# Editing a minibinder against a bacterial MarR family regulator

The surface this binder covers belongs to a bacterial MarR family transcriptional regulator. It is built mostly from helices, with a few loop residues, and mixes nonpolar side chains with polar and charged ones.

The target sequence: MDKPPTSAPSAVPRPGEGKRGTEGYIAYLLRQAAAAARLATERALADLGATPPQFMVLTMLEAYPGASGAEVARLAQLTPQTVNLIIRNLERAGAVAKTAHPGHGRVLQLRVTESGRALLAACKERAGSVNQRLSAGLSPAEEAMVRAWLVRVAVELQ

The starting binder, 66 residues long: SDAEEFAELIERALDQAKNPEERERVFNQYKEDFMWFLLFQSIDDSDEDIRARPEVFARVKEKYGL

Folding the sequences together gives this model.
Amino acid sequence: MDKPPTSAPSAVPRPGEGKRGTEGYIAYLLRQAAAAARLATERALADLGATPPQFMVLTMLEAYPGASGAEVARLAQLTPQTVNLIIRNLERAGAVAKTAHPGHGRVLQLRVTESGRALLAACKERAGSVNQRLSAGLSPAEEAMVRAWLVRVAVELQ
Amino acid sequence: SDAEEFAELIERALDQAKNPEERERVFNQYKEDFMWFLLFQSIDDSDEDIRARPEVFARVKEKYGL
Repeated sequence: MDKPPTSAPSAVPRPGEGKRGTEGYIAYLLRQAAAAARLATERALADLGATPPQFMVLTMLEAYPGASGAEVARLAQLTPQTVNLIIRNLERAGAVAKTAHPGHGRVLQLRVTESGRALLAACKERAGSVNQRLSAGLSPAEEAMVRAWLVRVAVELQ
Repeated sequence: SDAEEFAELIERALDQAKNPEERERVFNQYKEDFMWFLLFQSIDDSDEDIRARPEVFARVKEKYGL
């Protein structure tokens, strides 16, 4: 061979190769990119010891101070069992505290602690950083075009 | 608002469903997307905007009997 071989396709190409690269179907490329963005976000939160549901619960509790676990479950579209587990883990970590509800002796009010607000701020920064990396290397015009195309596809294919 | 735009996307898909079973499948496909919508749209938004988003989603569920 007189020149270096190009990267040969395998039975399962790597991202950016063959049908998983710019020659692939747009529908698959969208799915691949969405999965990569999701995983990057999950990993960024995991570096803080957090999960997306924990981030969402903290967000709801900060926006709805004094909410009960049942109220959080309704707001976040999570089961009460899932929310109870999340709250227990956040409480163990010192991010959330329980207090007795005035007027409802069996209902506990939840609040975000100072430590929980610090965790929430870190989660927002990390998710924001992942989002900024998605547009990295794009000019403002290229980013505008990508944004417009993504929105058009999401709206018009319905 | 962003939440209303997301709700319109879901509602257009639900309106195009052929029967109640398809409507439920379409709604379930958007459920996970709702969590990611809340996470990313809460990064820079005010508490008031954050509070509006779950209420919009709940209206869609009720409107379609889901």

All structures and effects on binding here come from a model's predictions, not from measurements. Each mutant is compared with the parent sequence, meaning the best design so far. Edits are always in the binder, and target residues are identified as such. The starting binder has no reliably predicted placement on the target.

## Q to N at position 16

Shortening this helix 1 amide leaves the score essentially unchanged. The model still cannot place the binder with confidence, so there are no contacts to interpret, and the parent sequence stays.

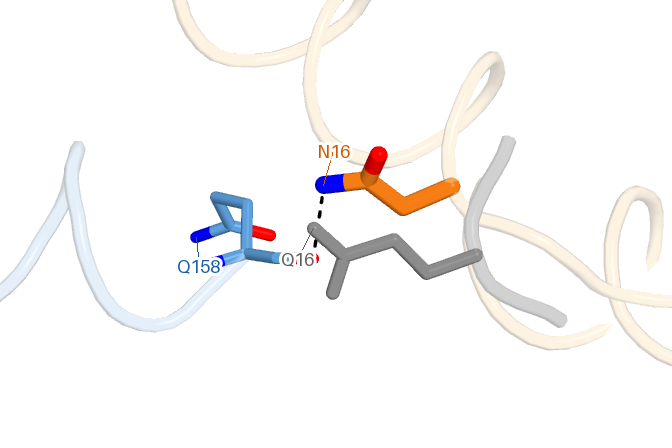
Q to N at position 16 near target Q158, with the old side chain gray, the new one orange and target residues blue. Each close-up shows one of several predicted models, with close polar atoms joined by dashes; the discussion ignores those that don't recur across predictions.

## Q to N at position 16, L to I at position 39

This pair is expected to enhance affinity and becomes the parent sequence. A confident placement emerges: I39, in helix 2, rests against target P52, F55 and M56, while N16 hydrogen-bonds to the backbone of target Q158.

Since N16 alone changes little, the gain points to I39, at least with N16 present. Isoleucine branches closer to the backbone than leucine, and that shape may fit this nonpolar patch better.

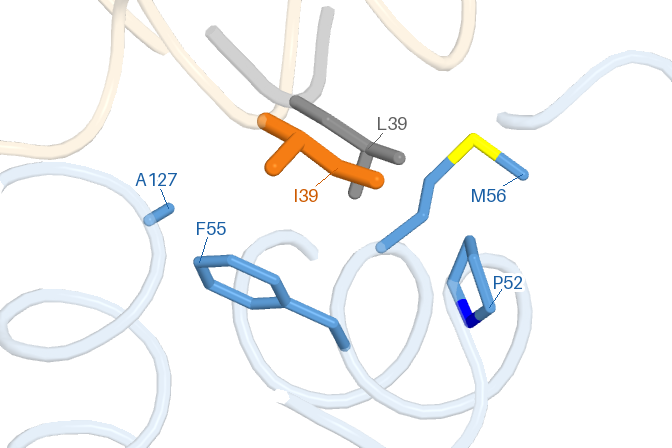
L to I at position 39, with target P52, F55, M56 and A127.

## Y to F at position 30, E to Q at position 55

The calculation disfavors this mutant, and it is dropped. Y30, in helix 2, hydrogen-bonds to target Q158, whereas F30 lacks the hydroxyl and only grazes it. In helix 3, E55 brushes target Y64 and L75, and Q55 brushes Y64 alone. The lost hydrogen bond is a plausible cause, although neither edit is tested separately.

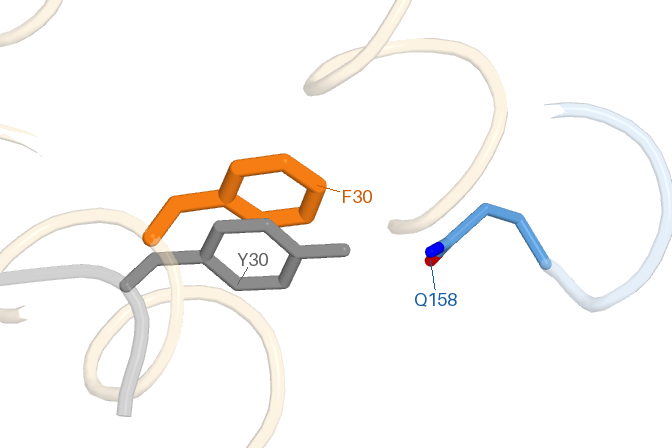
Y to F at position 30, with target Q158.

## L to F at position 9, A to L at position 58

These larger side chains score about level with the parent sequence, which is retained. In helix 1, L9 lies against target V155 and Q158, and F9 also reaches A154. In helix 3, A58 skims target Q77, and L58 adds only glancing contact with R74 and L75. Binder R12 gains a hydrogen bond to the backbone of target V155, yet the added contacts bring no clear benefit.

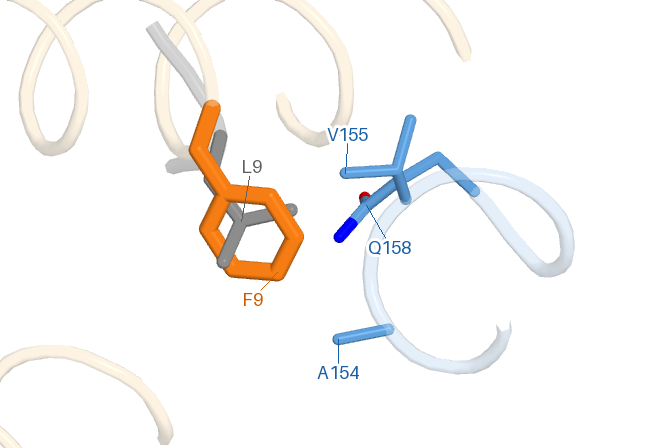
L to F at position 9, with target A154, V155 and Q158.

## K to E at position 31, S to T at position 42

Together these helix 2 edits are expected to reduce affinity sharply, and both are discarded. In the parent sequence, K31 leans on target Q77 and S42 lightly touches target T59 and K124. The mutant has no dependable placement. Either the charge reversal or the extra methyl group could be responsible.

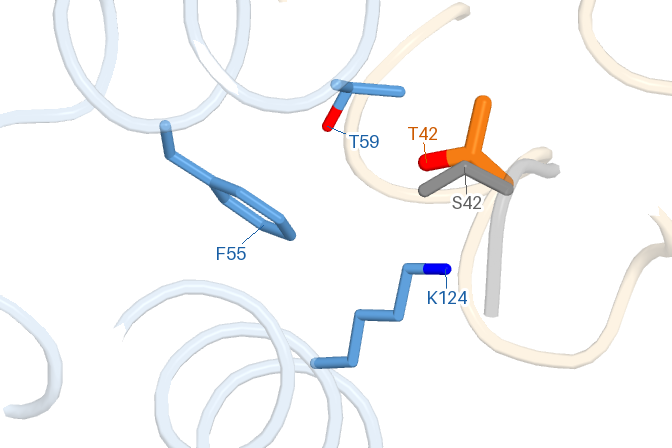
S to T at position 42, with target F55, T59 and K124.

## P to V at position 54

Valine here makes no appreciable difference to the score and is not adopted. P54, in helix 3, sits against target M60 and L75. V54 keeps those partners and adds Y64, so this nonpolar site appears to accept either residue.

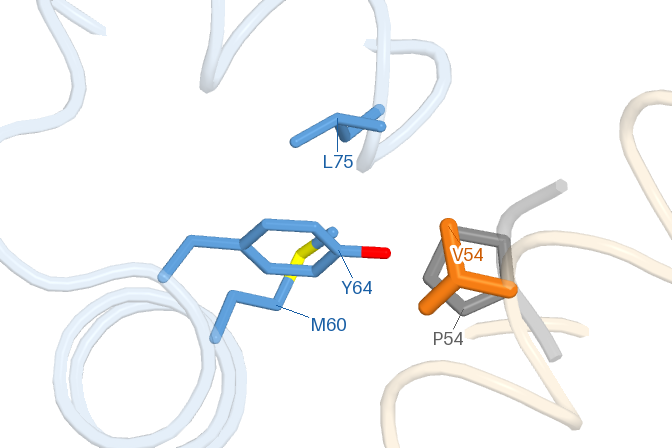
P to V at position 54, with target M60, Y64 and L75.

## E to R at position 32, F to W at position 40

This mutant is far inferior by the score and is set aside. In helix 2 of the parent sequence, E32 forms a salt bridge with target R38, and F40 lies on target T41 and A127. After the edits, the model loses confidence in the placement. R32 would bring a positive charge toward another, and W40 may be too bulky, but their effects cannot be separated.

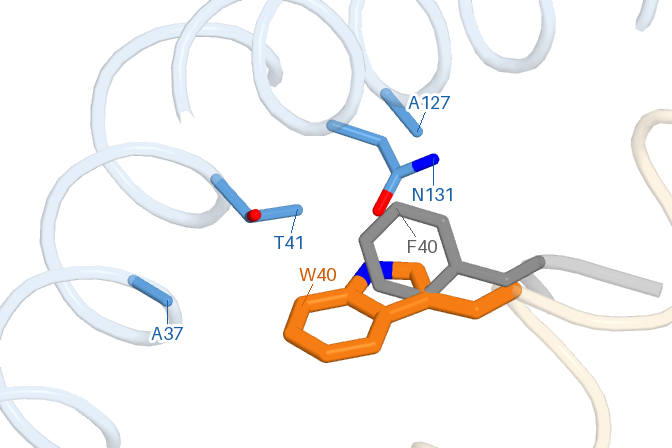
F to W at position 40, with target A37, T41, A127 and N131.

## L to F at position 9, P to V at position 54, A to L at position 58

The calculation favors this combination, which becomes the parent sequence. F9 again extends to target A154 and now makes a backbone hydrogen bond to target Q158. V54 adds target Y64, and L58 settles against target L75, where the alanine only skimmed Q77. Elsewhere, binder S42 gains a backbone hydrogen bond to target K124, and binder K61 meets target Q77.

These edits were neutral when tried in smaller sets. Modest packing gains in helices 1 and 3 may add up, or help each other seat the binder.

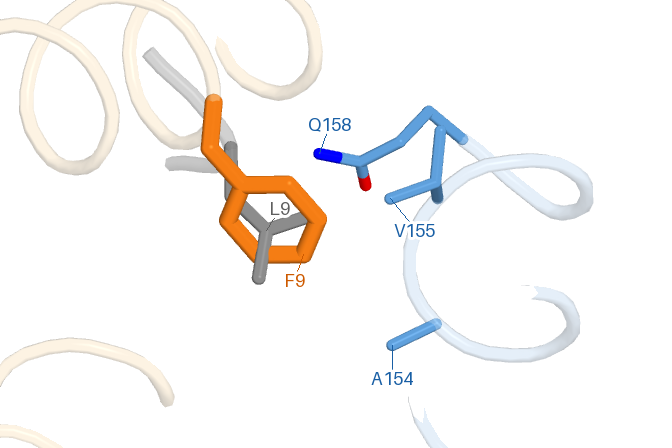
L to F at position 9, with target A154, V155 and Q158.

## L to I at position 38, D to S at position 47

Affinity is expected to rise with these edits, and both are carried forward. In helix 2, L38 contacts target M60, whereas I38 contacts M56. In helix 3, D47 lies against target E62 and A63, putting like charges close together, while neutral S47 touches only A63. Binder F34 gains target M56, A76 and Q77, although the S42 hydrogen bond disappears. Relieved repulsion and rearranged packing are both reasonable explanations.

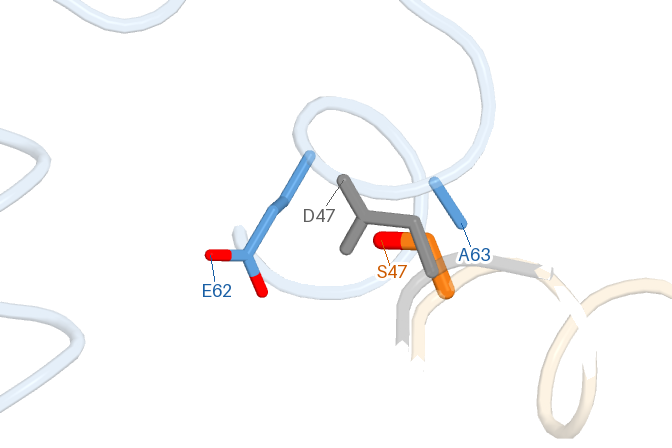
D to S at position 47, with target E62 and A63.

## F to L at position 9, D to A at position 45, V to A at position 54

The mutant with these smaller side chains is inferior by the score, so the parent sequence stands. L9 keeps target V155 but gives up A154 and Q158, hydrogen bond included. A54 keeps target M60 but loses L75. In a loop, D45 has no stable partner and A45 merely brushes target K124.

Helix 2 gains some contacts, but binder I39 loses target M56, I43 loses target K124, and K61 loses target Q77. Thinner packing probably contributes, though no single edit can be blamed.

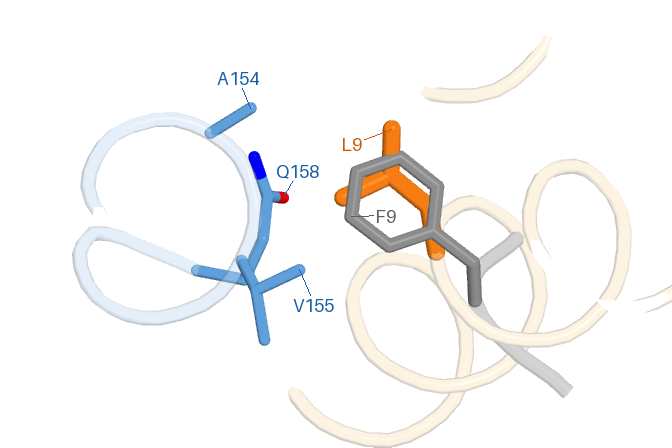
F to L at position 9, with target A154, V155 and Q158.

## R to E at position 12, E to Q at position 55

This pair is expected to reduce affinity and is not kept. R12, in helix 1, hydrogen-bonds to target Q158, while E12 finds no lasting partner. Q55 turns a light touch on target Y64 into a hydrogen bond. Losing the arginine may outweigh that gain, but Q55 was also in an earlier disfavored mutant and could itself be costly.

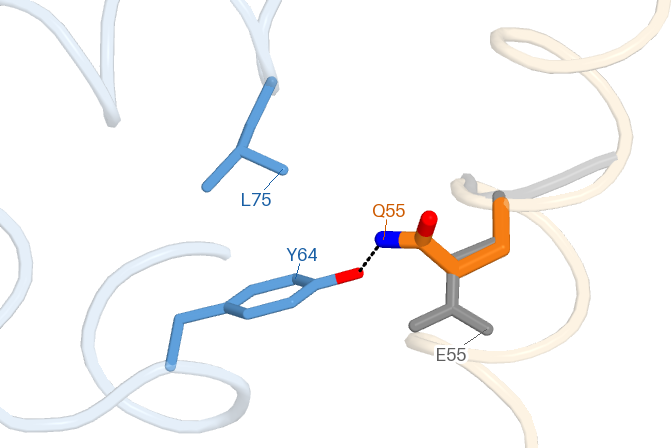
E to Q at position 55, with target Y64 and L75.

## E to R at position 5

The calculation is indifferent to this charge reversal, and the parent sequence remains. Neither side chain at this helix 1 position holds a contact with the target. The backbone hydrogen bond between binder S42 and target K124 returns, without evident benefit.

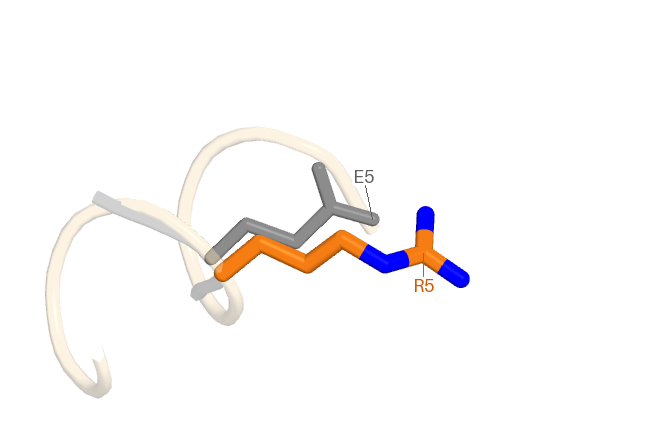
E to R at position 5, with no target residue near enough to draw.

## E to S at position 8

Serine here scores much like glutamate and is not taken up. This helix 1 position also lacks a steady target partner in either form. Binder W36 picks up target E42 while binder F34 loses target A76, with no apparent net effect.

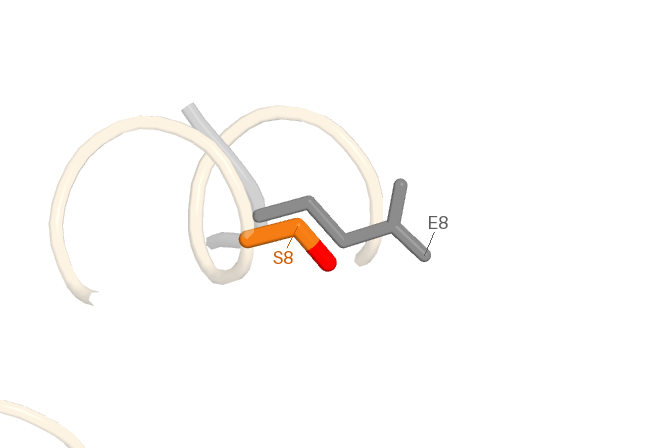
E to S at position 8, with no target residue near enough to draw.

## I to T at position 43, S to I at position 47

These edits are disfavored by the calculation and left behind. I43, in helix 2, covers target K124, A127 and G128, but the smaller, more polar T43 holds none of them. I47 touches target A63, just as serine does. New contacts from binder R12, I38 and I39 do not rescue the mutant. Lost packing at position 43 is the likelier cause, though I47 may contribute.

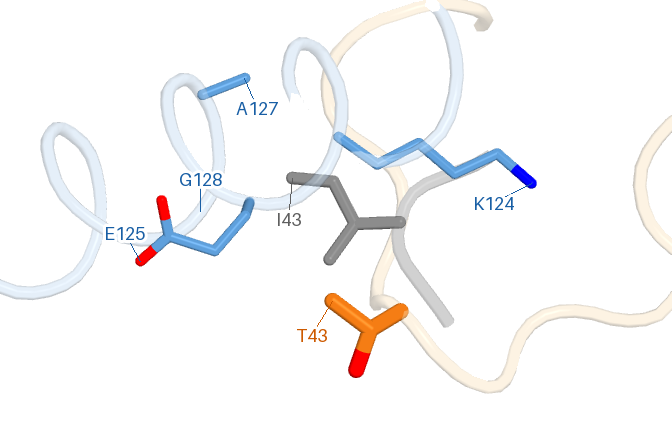
I to T at position 43, with target K124, E125, A127 and G128.

## R to Y at position 53

Tyrosine here is superior by the score and enters the parent sequence. Neither residue at this helix 3 position makes a persistent target contact. Binder S42 regains its hydrogen bond to target K124, and binder F34 loses target A76 and Q77. The same bond appeared with R5 without helping, so the contacts do not explain the gain.

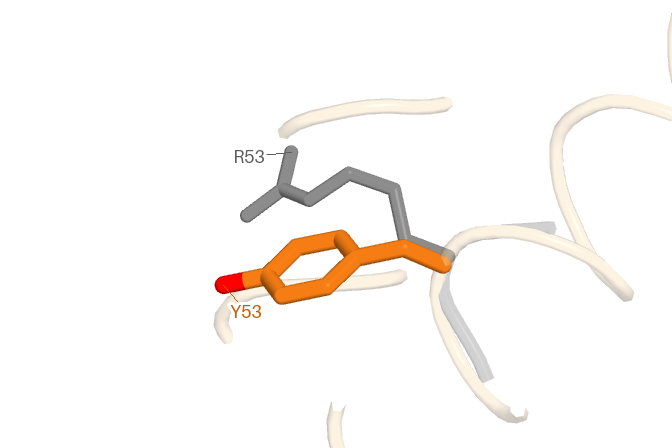
R to Y at position 53, with no target residue near enough to draw.

## E to Y at position 32, I to W at position 38

A large drop in affinity is expected from these aromatic residues, and neither is kept. Y32 replaces the salt bridge to target R38 with a faint touch, and W38 lies on target M60 instead of M56. Binder F34 and I39 also lose target M56, and binder R12 loses its hydrogen bond to target Q158. The missing charge pair, the bulky indole or both may unseat helix 2.

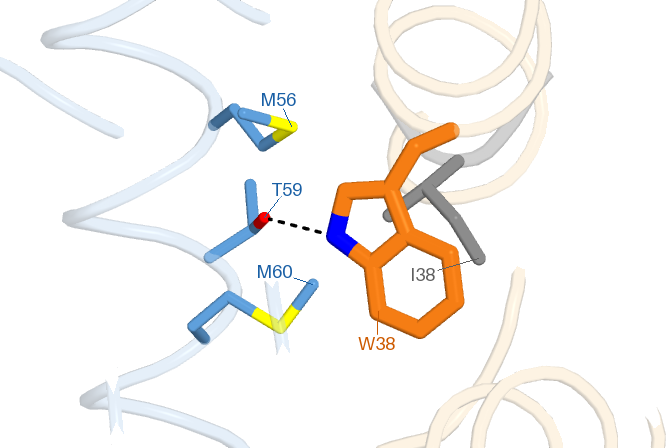
I to W at position 38, with target M56, T59 and M60.

## S to T at position 47

Threonine leaves predicted affinity about where it was, so serine stays. T47 keeps target A63 and also reaches E62, without the negative charge that aspartate carried. Binder R12 loses its hydrogen bond to target Q158 at no clear cost, suggesting that this bond alone is not decisive.

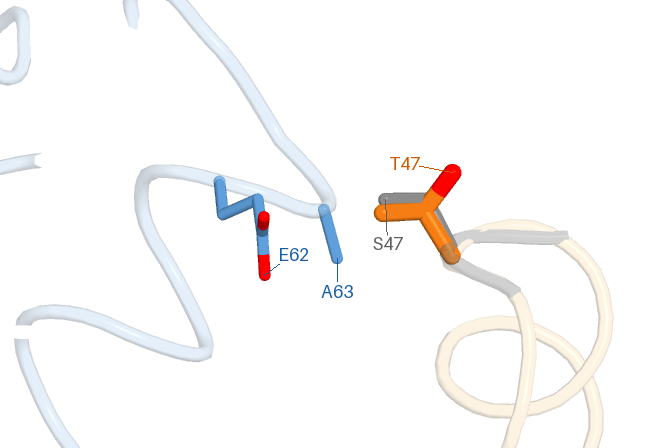
S to T at position 47, with target E62 and A63.

## I to W at position 39, S to M at position 42

The calculation strongly disfavors this mutant, and the parent sequence is retained. I39 rests on target F55 and M56, whereas W39 leaves M56 and spreads over T41, L45, P52 and F55. M42 loses the backbone hydrogen bond to target K124 and finds no steady replacement.

In helix 1, binder F9 and N16 lose their hydrogen bonds to target Q158, and A13 loses its packing there. Extra bulk in helix 2 may shift the whole binder, so touching more residues locally need not help.

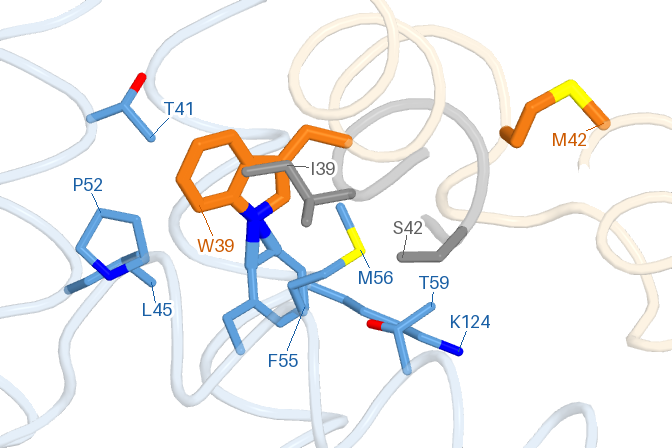
I to W at position 39 and S to M at position 42, with target T41, L45, P52, F55, M56, T59 and K124.

## The resulting design

The best design overall is the parent sequence that took up Y53. It carries F9, N16, I38, I39, S47, Y53, V54 and L58, is far superior to the start by the score, and has a confidently predicted interface.

Its sequence: SDAEEFAEFIERALDNAKNPEERERVFNQYKEDFMWFIIFQSIDDSSEDIRAYVEVFLRVKEKYGL

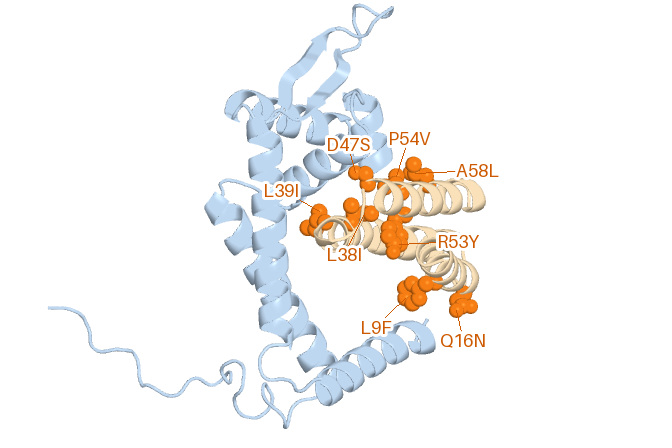
The final complex, with the target pale blue, the binder pale orange and side chains that differ from the start as orange spheres.

## What this target wants from a binder

The predictions favor a nonpolar face on helix 2. Binder F34, M35, I38 and I39 gather around target M56, with P52, P53 and F55 extending the patch. Binder W36, F40 and I43 cover the adjoining surface, including target T41, K124 and A127. Beside them, the preferred designs keep an acidic E32 opposite target R38, K31 on target Q77, and a small serine at position 42.

In helix 1, the calculation favors an aromatic F9 against target A154 and V155. Binder R12, N16 and helix 2's Y30 supply hydrogen bonds to target Q158. In helix 3, it favors V54 near target M60, Y64 and L75, combined with F9 and L58, and a small neutral residue at position 47. Y53 is favored for reasons the contacts leave open, while positions 5 and 8 tolerate the edits tried.

The predictions argue against tryptophan at positions 38, 39 or 40, removing the acid at 32, placing an acid near target E62, and shrinking the side chains at 9, 43 or 54. Charge reversals at 12 and 31, F30 and Q55 also appear only in disfavored mutants. These cautions all come from combined edits, so they apply more firmly to the combinations than to any one position.